An exposed stretch of beta strands poses a mixed chemical problem. Its backbone offers hydrogen bonds that demand precise alignment, while its side chains set greasy patches beside charges that are comfortable in water. The site here, on a bacterial Hsp20/alpha crystallin family protein, is such a surface, and the binder is a nanobody.

Target sequence: MEVDWNPQLDLLESDDKITVKAEVPGIEPKDIDISIDRDMLVIKGEKKHEKEESGERYHRVERSFGSFYRAVRLPGEVDRDKIDAKYTNGVLDITLPKVEADRKKITHVKVH

Starting nanobody sequence: EVQLVESGGGLVQAGGSLRLSCVASGITLSKYRNAWYRQPPGNERDWVATINSRIPIYADSVKGRFTVSRDNAKNTLYLQMNSLEPEDTATYYCWDKEEDIWGQGTLVTVSS

Predicted complex (target, then binder):
């Protein structure tokens, strides 16, 4: 696959889930594809150019366009059947719940 | 020949649930990106949810309440709607990206 740009992202982990927040500005949700390949979260799709209006021409092009792809290794096992996402204002917010066994391995020790 | 037919709409009280179905003919849904949209009375058509891989993407306004799924054996797209509010009142449409076609829509009315 030819890749024209890569989304910037943050990966966050809590006791029961992993959260990935990816910046995909100007992309319609219908053009985004999310999948899991082994232990990699894959985000891909296409950012399309706006249609030029009559009498317009570019003087400067700095925005990224075309195919995008990002893969990030997950720090633990996730429940693949319960992964979902939401999309708001160019930010893709992916929720990856941890498997039950992985959640039970996290033990907090109180110190008095 | 390619056709999408929605069903399952109706009148429901706030807090209730409905499951919408979209049966496809002339295409195989498992090969295509599909989405649910809705058009509130007197308003523009809004995106609700997208599925193309096993990971769905939701609009922020429905995340946690709505679930999109696909039954490949029945060539059917579903939208499970829980915790319905009057603001969810709209005509719901399914959409296929590859053929760029819409169903006829199914009306959902949520009363207080």
């Amino acid at each position: 696959m030819e890749v024209d740009w890569n989304p910037q992202l943050d990966l966050l982990e809590s006791d029961d889930k992993i959260t990935v927040k990816a910046e995909v500005p100007g992309i319609e949700p219908k053009d985004i594809d999310i999948s899991i390949d082994r232990d990699m979260l894959v985000i891909k799709g296409e950012k399309k150019h706006e249609k030029e209006e009559s009498g317009e021409r570019y003087h400067r092009v700095e925005r990224s366009f075309g195919s995008f792809y990002r893969a990030v290794r997950l720090p633990g096992e996730v429940d693949r059947d319960k992964i979902d996402a939401k999309y708001t204002n160019g930010v893709l917010d992916i929720t990856l719940p941890k498997v039950e066994a992985d959640r039970k391995k996290i033990t907090h020790v109180k110190v008095h | 020949e390619v056709q999408l037919v929605e069903s399952g709409g109706g009148l429901v009280q706030a807090g209730g649930s409905l499951r919408l179905s979209c049966v496809a003919s002339g295409i195989t849904l498992s090969k295509y990106r599909n989405a649910w949209y809705r058009q509130p009375p007197g308003n523009e058509r809004d995106w609700v949810a997208t599925i193309n891989s096993r990971i769905p993407i939701y609009a922020d306004s429905v995340k946690g309440r709505f679930t999109v799924s696909r039954d490949n054996a029945k060539n059917t797209l579903y939208l499970q709607m829980n915790s319905l509010e009057p603001e969810d009142t709209a005509t719901y449409y399914c959409w296929d990206k590859e053929e760029d076609i819409w169903g006829q829509g199914t009306l959902v009315t949520v009363s207080s």

All structures and binding outcomes here come from computer prediction, and none is measured in an experiment. Residues are numbered sequentially along each chain, without an antibody numbering scheme.

The site comprises target strand segments Ile32 to Ser35 and Asp84 to Thr88, with Leu92 and the loop residues Pro29, Lys30 and Ile83. The nanobody meets it through its CDR loops and part of its framework. Every replacement is in the binder, and each design is built on and compared with the template, meaning the best design so far.

Design 1 makes p.Asn52Gln in CDR2, where the asparagine hydrogen-bonds to target Asp33. What does a longer amide do?

Prediction: Computed binding goes up, and this design becomes the template. Gln52 only grazes target Asp33, while binder Arg54 gains a salt bridge to target Asp81. The benefit may come from the loop settling differently, since the glutamine's own contacts do not explain it.

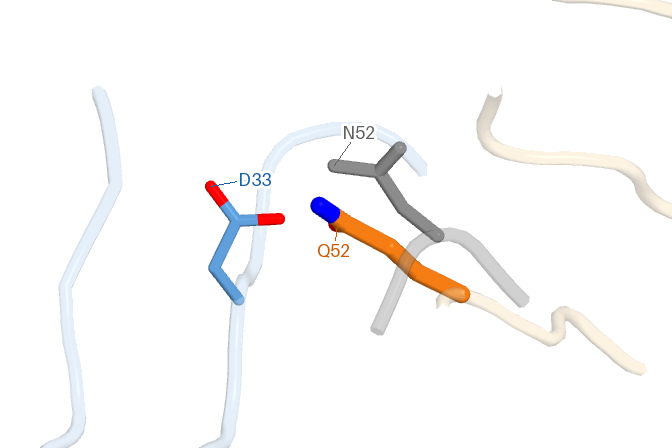
The p.Asn52Gln replacement beside target Asp33, with the old side chain gray, the new one orange and target residues blue. Throughout, dashed lines are the polar contacts of just the one model drawn; the discussion ignores those that don't recur across predictions.

Design 2 combines p.Ser30Asn and p.Arg33Gln in CDR1 with p.Arg54Asn in CDR2. Binder Ser30 has no lasting contact. Binder Arg33 lies against target Lys30, bonds to its backbone and forms a salt bridge with target Asp33, while Arg54 pairs with target Asp81. How does the binder fare without these arginines?

Prediction: Computed binding rises, and all three replacements enter the template. Binder Gln33 still rests on target Lys30 and bonds to the backbone of Ile32, while neither new asparagine holds a contact. Gln52 now lies against target Ile34 and bonds to its backbone, though binder Lys97 loses its salt bridge to target Asp31. Close backbone bonding may be worth more here than exposed charge pairs, but no single replacement can take the credit.

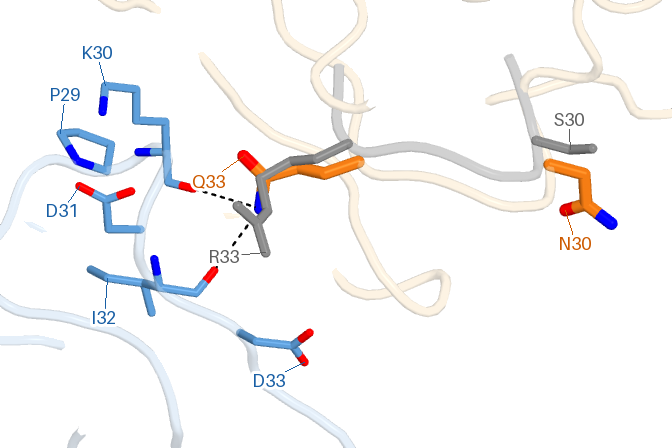
The p.Arg33Gln and p.Ser30Asn replacements, with target residues Pro29 to Asp33.

Design 3 brings together p.Gln52Arg, p.Ile57Val and p.Tyr58Lys in CDR2. Gln52 touches target Asp33 and Ile34, bonding to the latter's backbone. Ile57 sits against target Ile34 and Ala85, and Tyr58 pairs backbone to backbone with target Ala85 and Tyr87. What follows from added positive charge and a smaller hydrophobic side chain?

Prediction: Computed binding drops sharply, and the template stays. No reliable bound arrangement emerges, so there are no new contacts to read. Crowding at 52, lost packing at 57 or charge at 58 could each contribute.

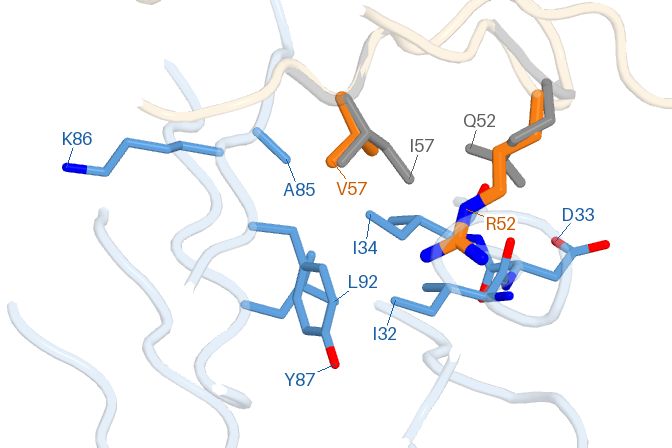
The p.Gln52Arg and p.Ile57Val replacements laid onto the template's pose, near target Asp33, Ile34, Ala85 and Tyr87.

Design 4 introduces p.Ser53Asn in CDR2, where the serine only brushes target Asp33, Ile34 and Ser35. Does an amide suit this spot?

Prediction: Up goes computed binding, making this the new template. Asn53 hydrogen-bonds to target Asp33 and the backbone of Ile34, although binder Gln33 gives up its bond to target Ile32. The amide probably reaches partners that the shorter serine misses in this version of the loop.

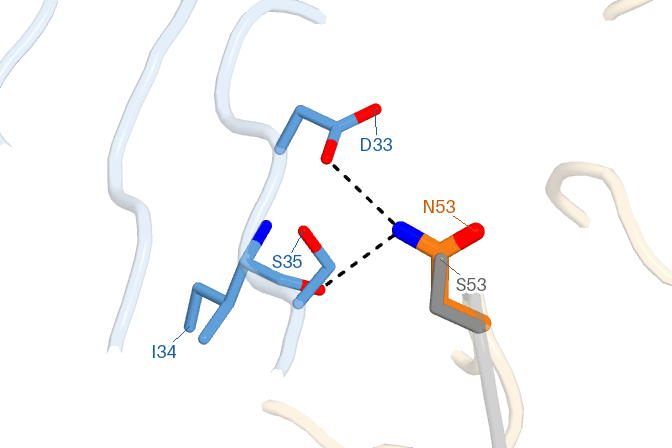
The p.Ser53Asn replacement beside target Asp33, Ile34 and Ser35.

Design 5 makes p.Asn53Tyr, exchanging the amide that bonds to target Asp33 and Ile34 for an aromatic ring with a hydroxyl. How does the interface respond?

Prediction: Computed binding goes down, and Asn53 is kept. Tyr53 finds no stable partner, and Gln52 stops resting on target Ile34. A new bond from binder Asn54 to the backbone of target Arg80 does not make up the difference. The ring likely holds its hydroxyl too far out to stand in for the amide.

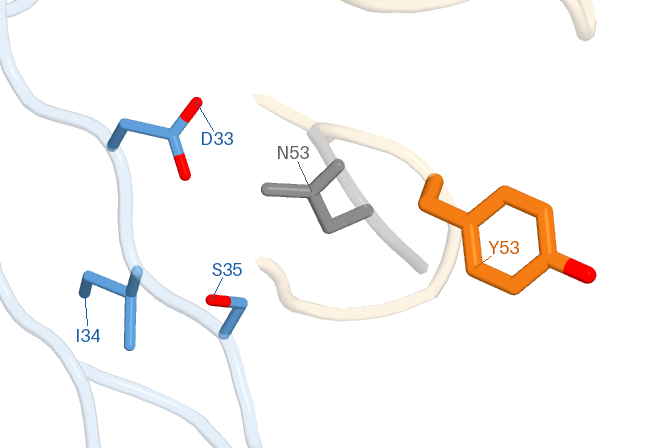
The p.Asn53Tyr replacement with target Asp33, Ile34 and Ser35.

Design 6 carries p.Gln33Tyr in CDR1. In the template, this glutamine leans on target Lys30 and bonds to its backbone. What does a tyrosine offer here?

Prediction: The result is lower computed binding, so the template stands. Tyr33 lies against target Asp33 and hydrogen-bonds to it, but leaves Lys30 behind. The hold on that target loop appears more useful than another bond to the aspartate.

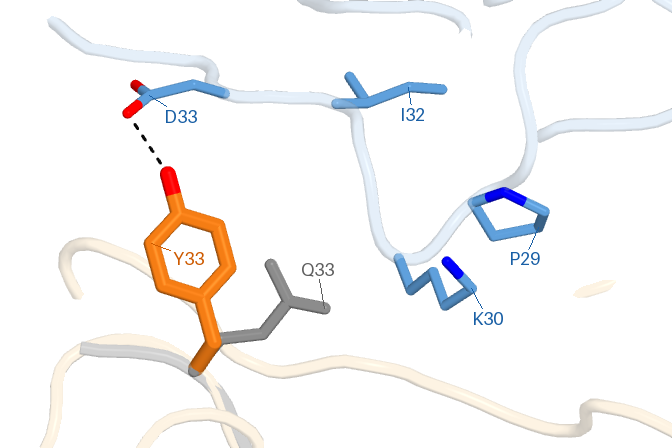
The p.Gln33Tyr replacement among target Pro29, Lys30, Ile32 and Asp33.

Design 7 joins p.Asn53Thr, p.Ile57Thr and p.Tyr58Phe. Asn53 bonds to target Asp33 and Ile34, Ile57 nestles against target Ile34, Ala85 and Lys86, and the backbone of Tyr58 pairs with target Ala85 and Tyr87. What happens when hydroxyl groups are redistributed this way?

Prediction: Computed binding falls steeply, with no dependable docked structure, and none of the replacements is kept. Threonine may be too short at 53 or too polar at 57, but this design cannot separate the effects.

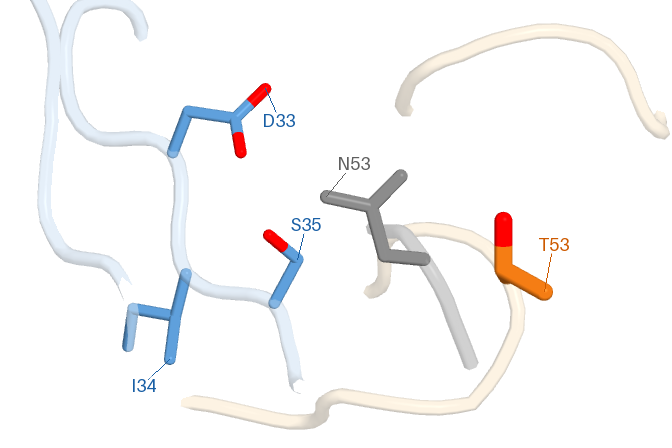
The p.Asn53Thr replacement laid onto the template's pose, beside target Asp33, Ile34 and Ser35.

Design 8 tests p.Pro56Leu in CDR2. The proline rests on target Asp84 and makes a backbone hydrogen bond with Ala85. How does an open-chain hydrophobic residue compare?

Prediction: A large fall in computed binding leaves the template in place. Leu56 keeps the backbone bond but loses the contact with target Asp84. Farther off, binder Gln33 lets go of target Lys30, and Gln52 no longer lies against target Ile34. Proline's ring restricts the backbone, so it may hold the loop in a shape that other contacts depend on.

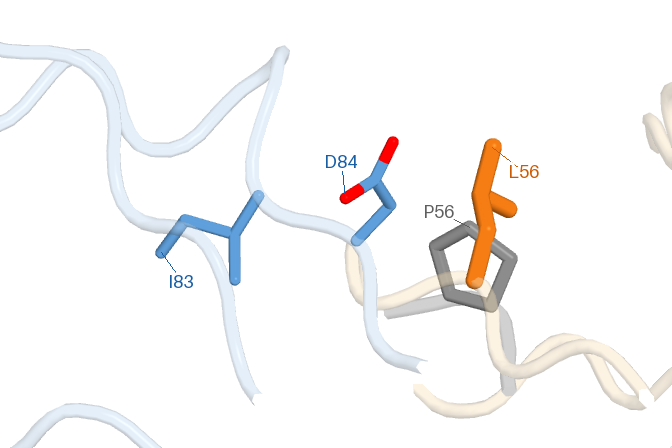
The p.Pro56Leu replacement next to target Ile83 and Asp84.

Design 9 makes p.Tyr58Phe alone, at the residue whose backbone pairs with target Ala85 and Tyr87. Does the hydroxyl matter?

Prediction: Computed binding holds about level, and the template keeps Tyr58. Phe58 makes the same backbone bonds, so the hydroxyl seems dispensable. This also points toward the threonines as the likelier trouble in design 7.

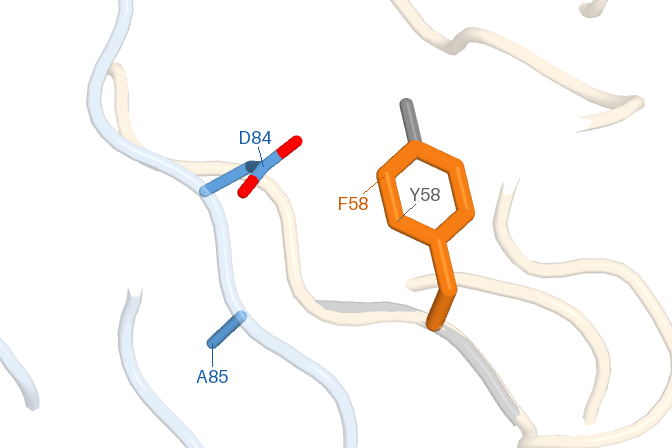
The p.Tyr58Phe replacement near target Asp84 and Ala85.

Design 10 introduces p.Ile55Ser in CDR2, where the isoleucine lies against target Ile34 and Ile83. What is the effect of a small polar side chain?

Prediction: Computed binding goes far down, and the replacement is dropped. The binder has no convincing placement on the target. Ile55 links hydrophobic residues from both sides of the site, and serine probably lacks the bulk and nonpolar surface to do so.

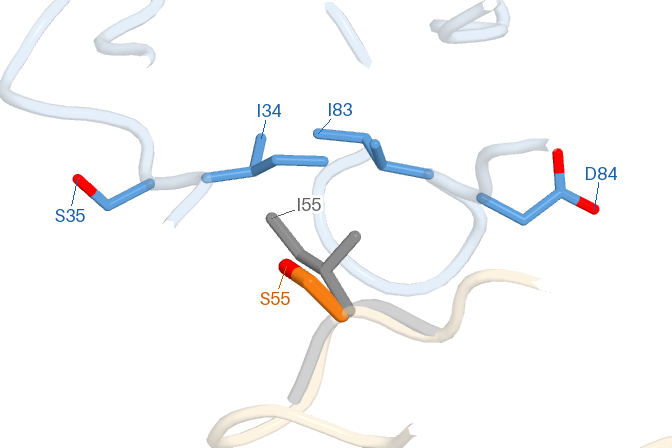
The p.Ile55Ser replacement laid onto the template's pose, with target Ile34, Ser35, Ile83 and Asp84.

Design 11 uses p.Ile55Leu, offering target Ile34 and Ile83 an isomer of the side chain they touch in the template. Does the position of the branch matter?

Prediction: The loss in computed binding is large, and Ile55 stays. Leu55 still touches both target isoleucines and adds Asp84. However, binder Asn53 loses its bonds to target Asp33 and Ile34, while Gln52 stops resting on Ile34 and gains a bond to the backbone of target Ile32. Leucine's shape seems to displace its polar neighbours, suggesting that this position needs an exact fit as well as hydrophobicity.

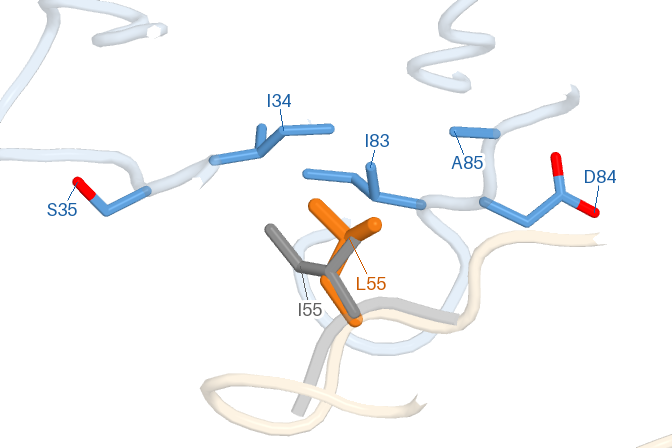
The p.Ile55Leu replacement among target Ile34, Ser35, Ile83, Asp84 and Ala85.

Design 12 makes p.Ile57Trp, at the residue that sits against target Ile34, Ala85 and Lys86. What comes of a larger hydrophobic surface?

Prediction: Computed binding plunges, leaving the template unchanged. No trustworthy complex is obtained. The indole is plausibly too bulky for this space, and could push apart the backbones that pair on either side of it.

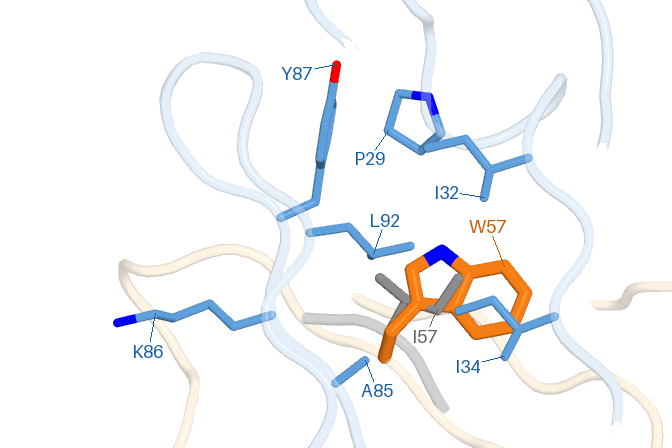
The p.Ile57Trp replacement with target Ile32, Ile34, Ala85, Lys86, Tyr87 and Leu92.

Design 13 restores three starting residues through p.Gln33Arg, p.Gln52Asn and p.Asn53Ser. In the template, binder Gln33 holds target Lys30, Gln52 lies against Ile34 and bonds to its backbone, and Asn53 bonds to target Asp33 and Ile34. How does the original trio do in this setting?

Prediction: Computed binding ends up much lower, and the template is retained. Binder Arg33 spreads over target Lys30, Asp31 and Asp33, bonding to the backbones of Lys30 and Ile32. Asn52 bonds to target Asp33, Ser53 just skims target Ser35, and Ile55 also gains contact with Ser35. Binder Lys97 loses its backbone bond to target Lys30, and neither 52 nor 53 engages target Ile34. Those losses may outweigh the arginine's broad contact, though the individual effects cannot be separated.

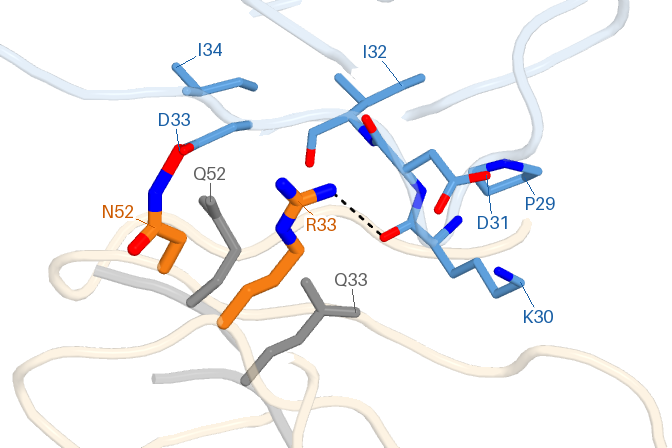
The p.Gln33Arg and p.Gln52Asn replacements, with target residues Pro29 to Ile34.

Design 14 tries p.Pro56Ile, at the proline that touches target Asp84 and pairs with Ala85. Can a side chain branched near the backbone play the same part?

Prediction: Down goes computed binding, by a wide margin, so Pro56 remains. Ile56 keeps the bond to target Ala85 but not the contact with Asp84, and binder Gln52 loses its grip on target Ile34. The resemblance to the leucine result supports a loop-shaping role for proline.

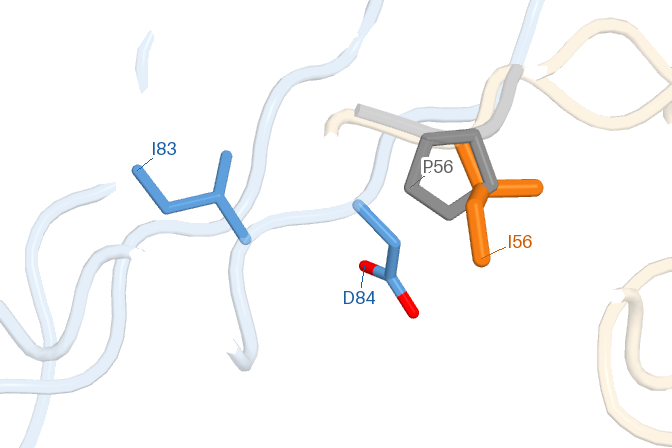
The p.Pro56Ile replacement next to target Ile83 and Asp84.

Design 15 combines p.Asn53Ser, p.Pro56Asn and p.Ile57Phe. Asn53 bonds to target Asp33 and Ile34, Pro56 meets target Asp84 and Ala85, and Ile57 touches target Ile34, Ala85 and Lys86. What does this remodelling of CDR2 do?

Prediction: Computed binding declines heavily, no credible bound structure appears, and the template carries on. A shorter reach at 53, a looser backbone at 56 and extra bulk at 57 are all possible causes.

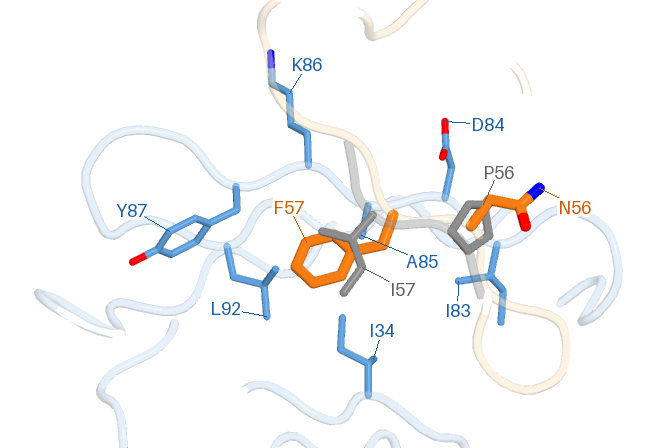
The p.Ile57Phe and p.Pro56Asn replacements near target Ile34, Asp84, Ala85 and Lys86.

Design 16 makes p.Asn53Gly, removing the side chain of the residue that bonds to target Asp33 and Ile34. What does added flexibility bring?

Prediction: Computed binding decreases, and the template keeps Asn53. Gly53 holds no lasting contact, and binder Gln33 shifts from target Lys30 to the backbone of Ile32. Together with the serine and tyrosine results, this suggests that the amide's reach and bonding are what count.

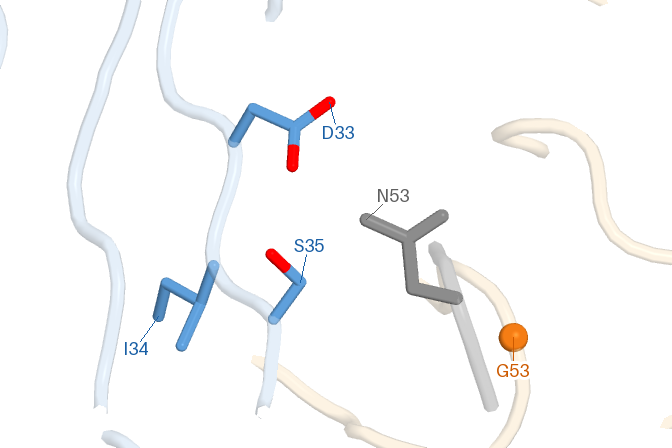
The p.Asn53Gly replacement beside target Asp33, Ile34 and Ser35.

The best design overall is design 4, carrying p.Ser30Asn, p.Arg33Gln, p.Asn52Gln, p.Ser53Asn and p.Arg54Asn. Its computed binding is far above that of the starting nanobody, and its interface is predicted with confidence.

Final nanobody sequence: EVQLVESGGGLVQAGGSLRLSCVASGITLNKYQNAWYRQPPGNERDWVATIQNNIPIYADSVKGRFTVSRDNAKNTLYLQMNSLEPEDTATYYCWDKEEDIWGQGTLVTVSS

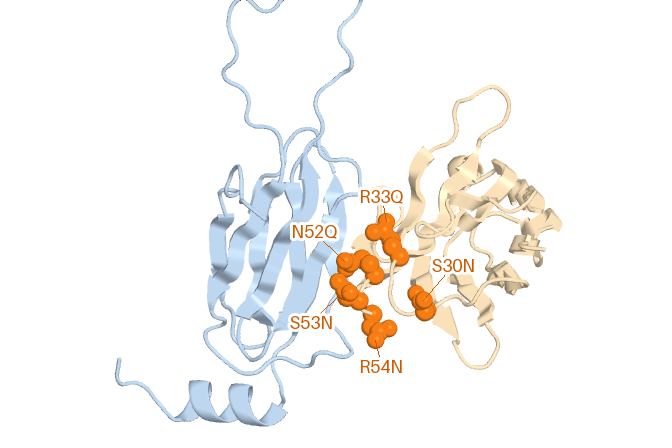
The whole final complex, with the target pale blue, the binder pale orange and the side chains that differ from the start as orange spheres.

For this target, the predictions favor a closely fitted CDR2 that pairs its backbone with target Ala85 and Tyr87. Binder position 55 wants isoleucine against target Ile34 and Ile83, and position 56 wants proline, probably to set the loop's shape. Isoleucine is also preferred at 57, although only tryptophan is tested there alone. At 58, tyrosine and phenylalanine serve about equally.

Beside this core, the predictions favor neutral amides: binder Gln33 at target Lys30, Gln52 at target Ile34, and Asn53 at target Asp33 and the Ile34 backbone. Further modelled support, untested by replacement, comes from binder Trp47 on target Pro29 and Tyr87, binder Trp95 and Lys97 at target Lys30, and salt bridges from binder Asp60 to target Lys86 and binder Lys63 to target Asp84.

The predictions argue against tyrosine at binder positions 33 or 53, a very small residue at 53, loss of the proline, a polar or differently branched side chain at 55, and a bulky ring at 57. They also discourage adding a contact at one position when its neighbours lose their hold on the target's backbone as a result.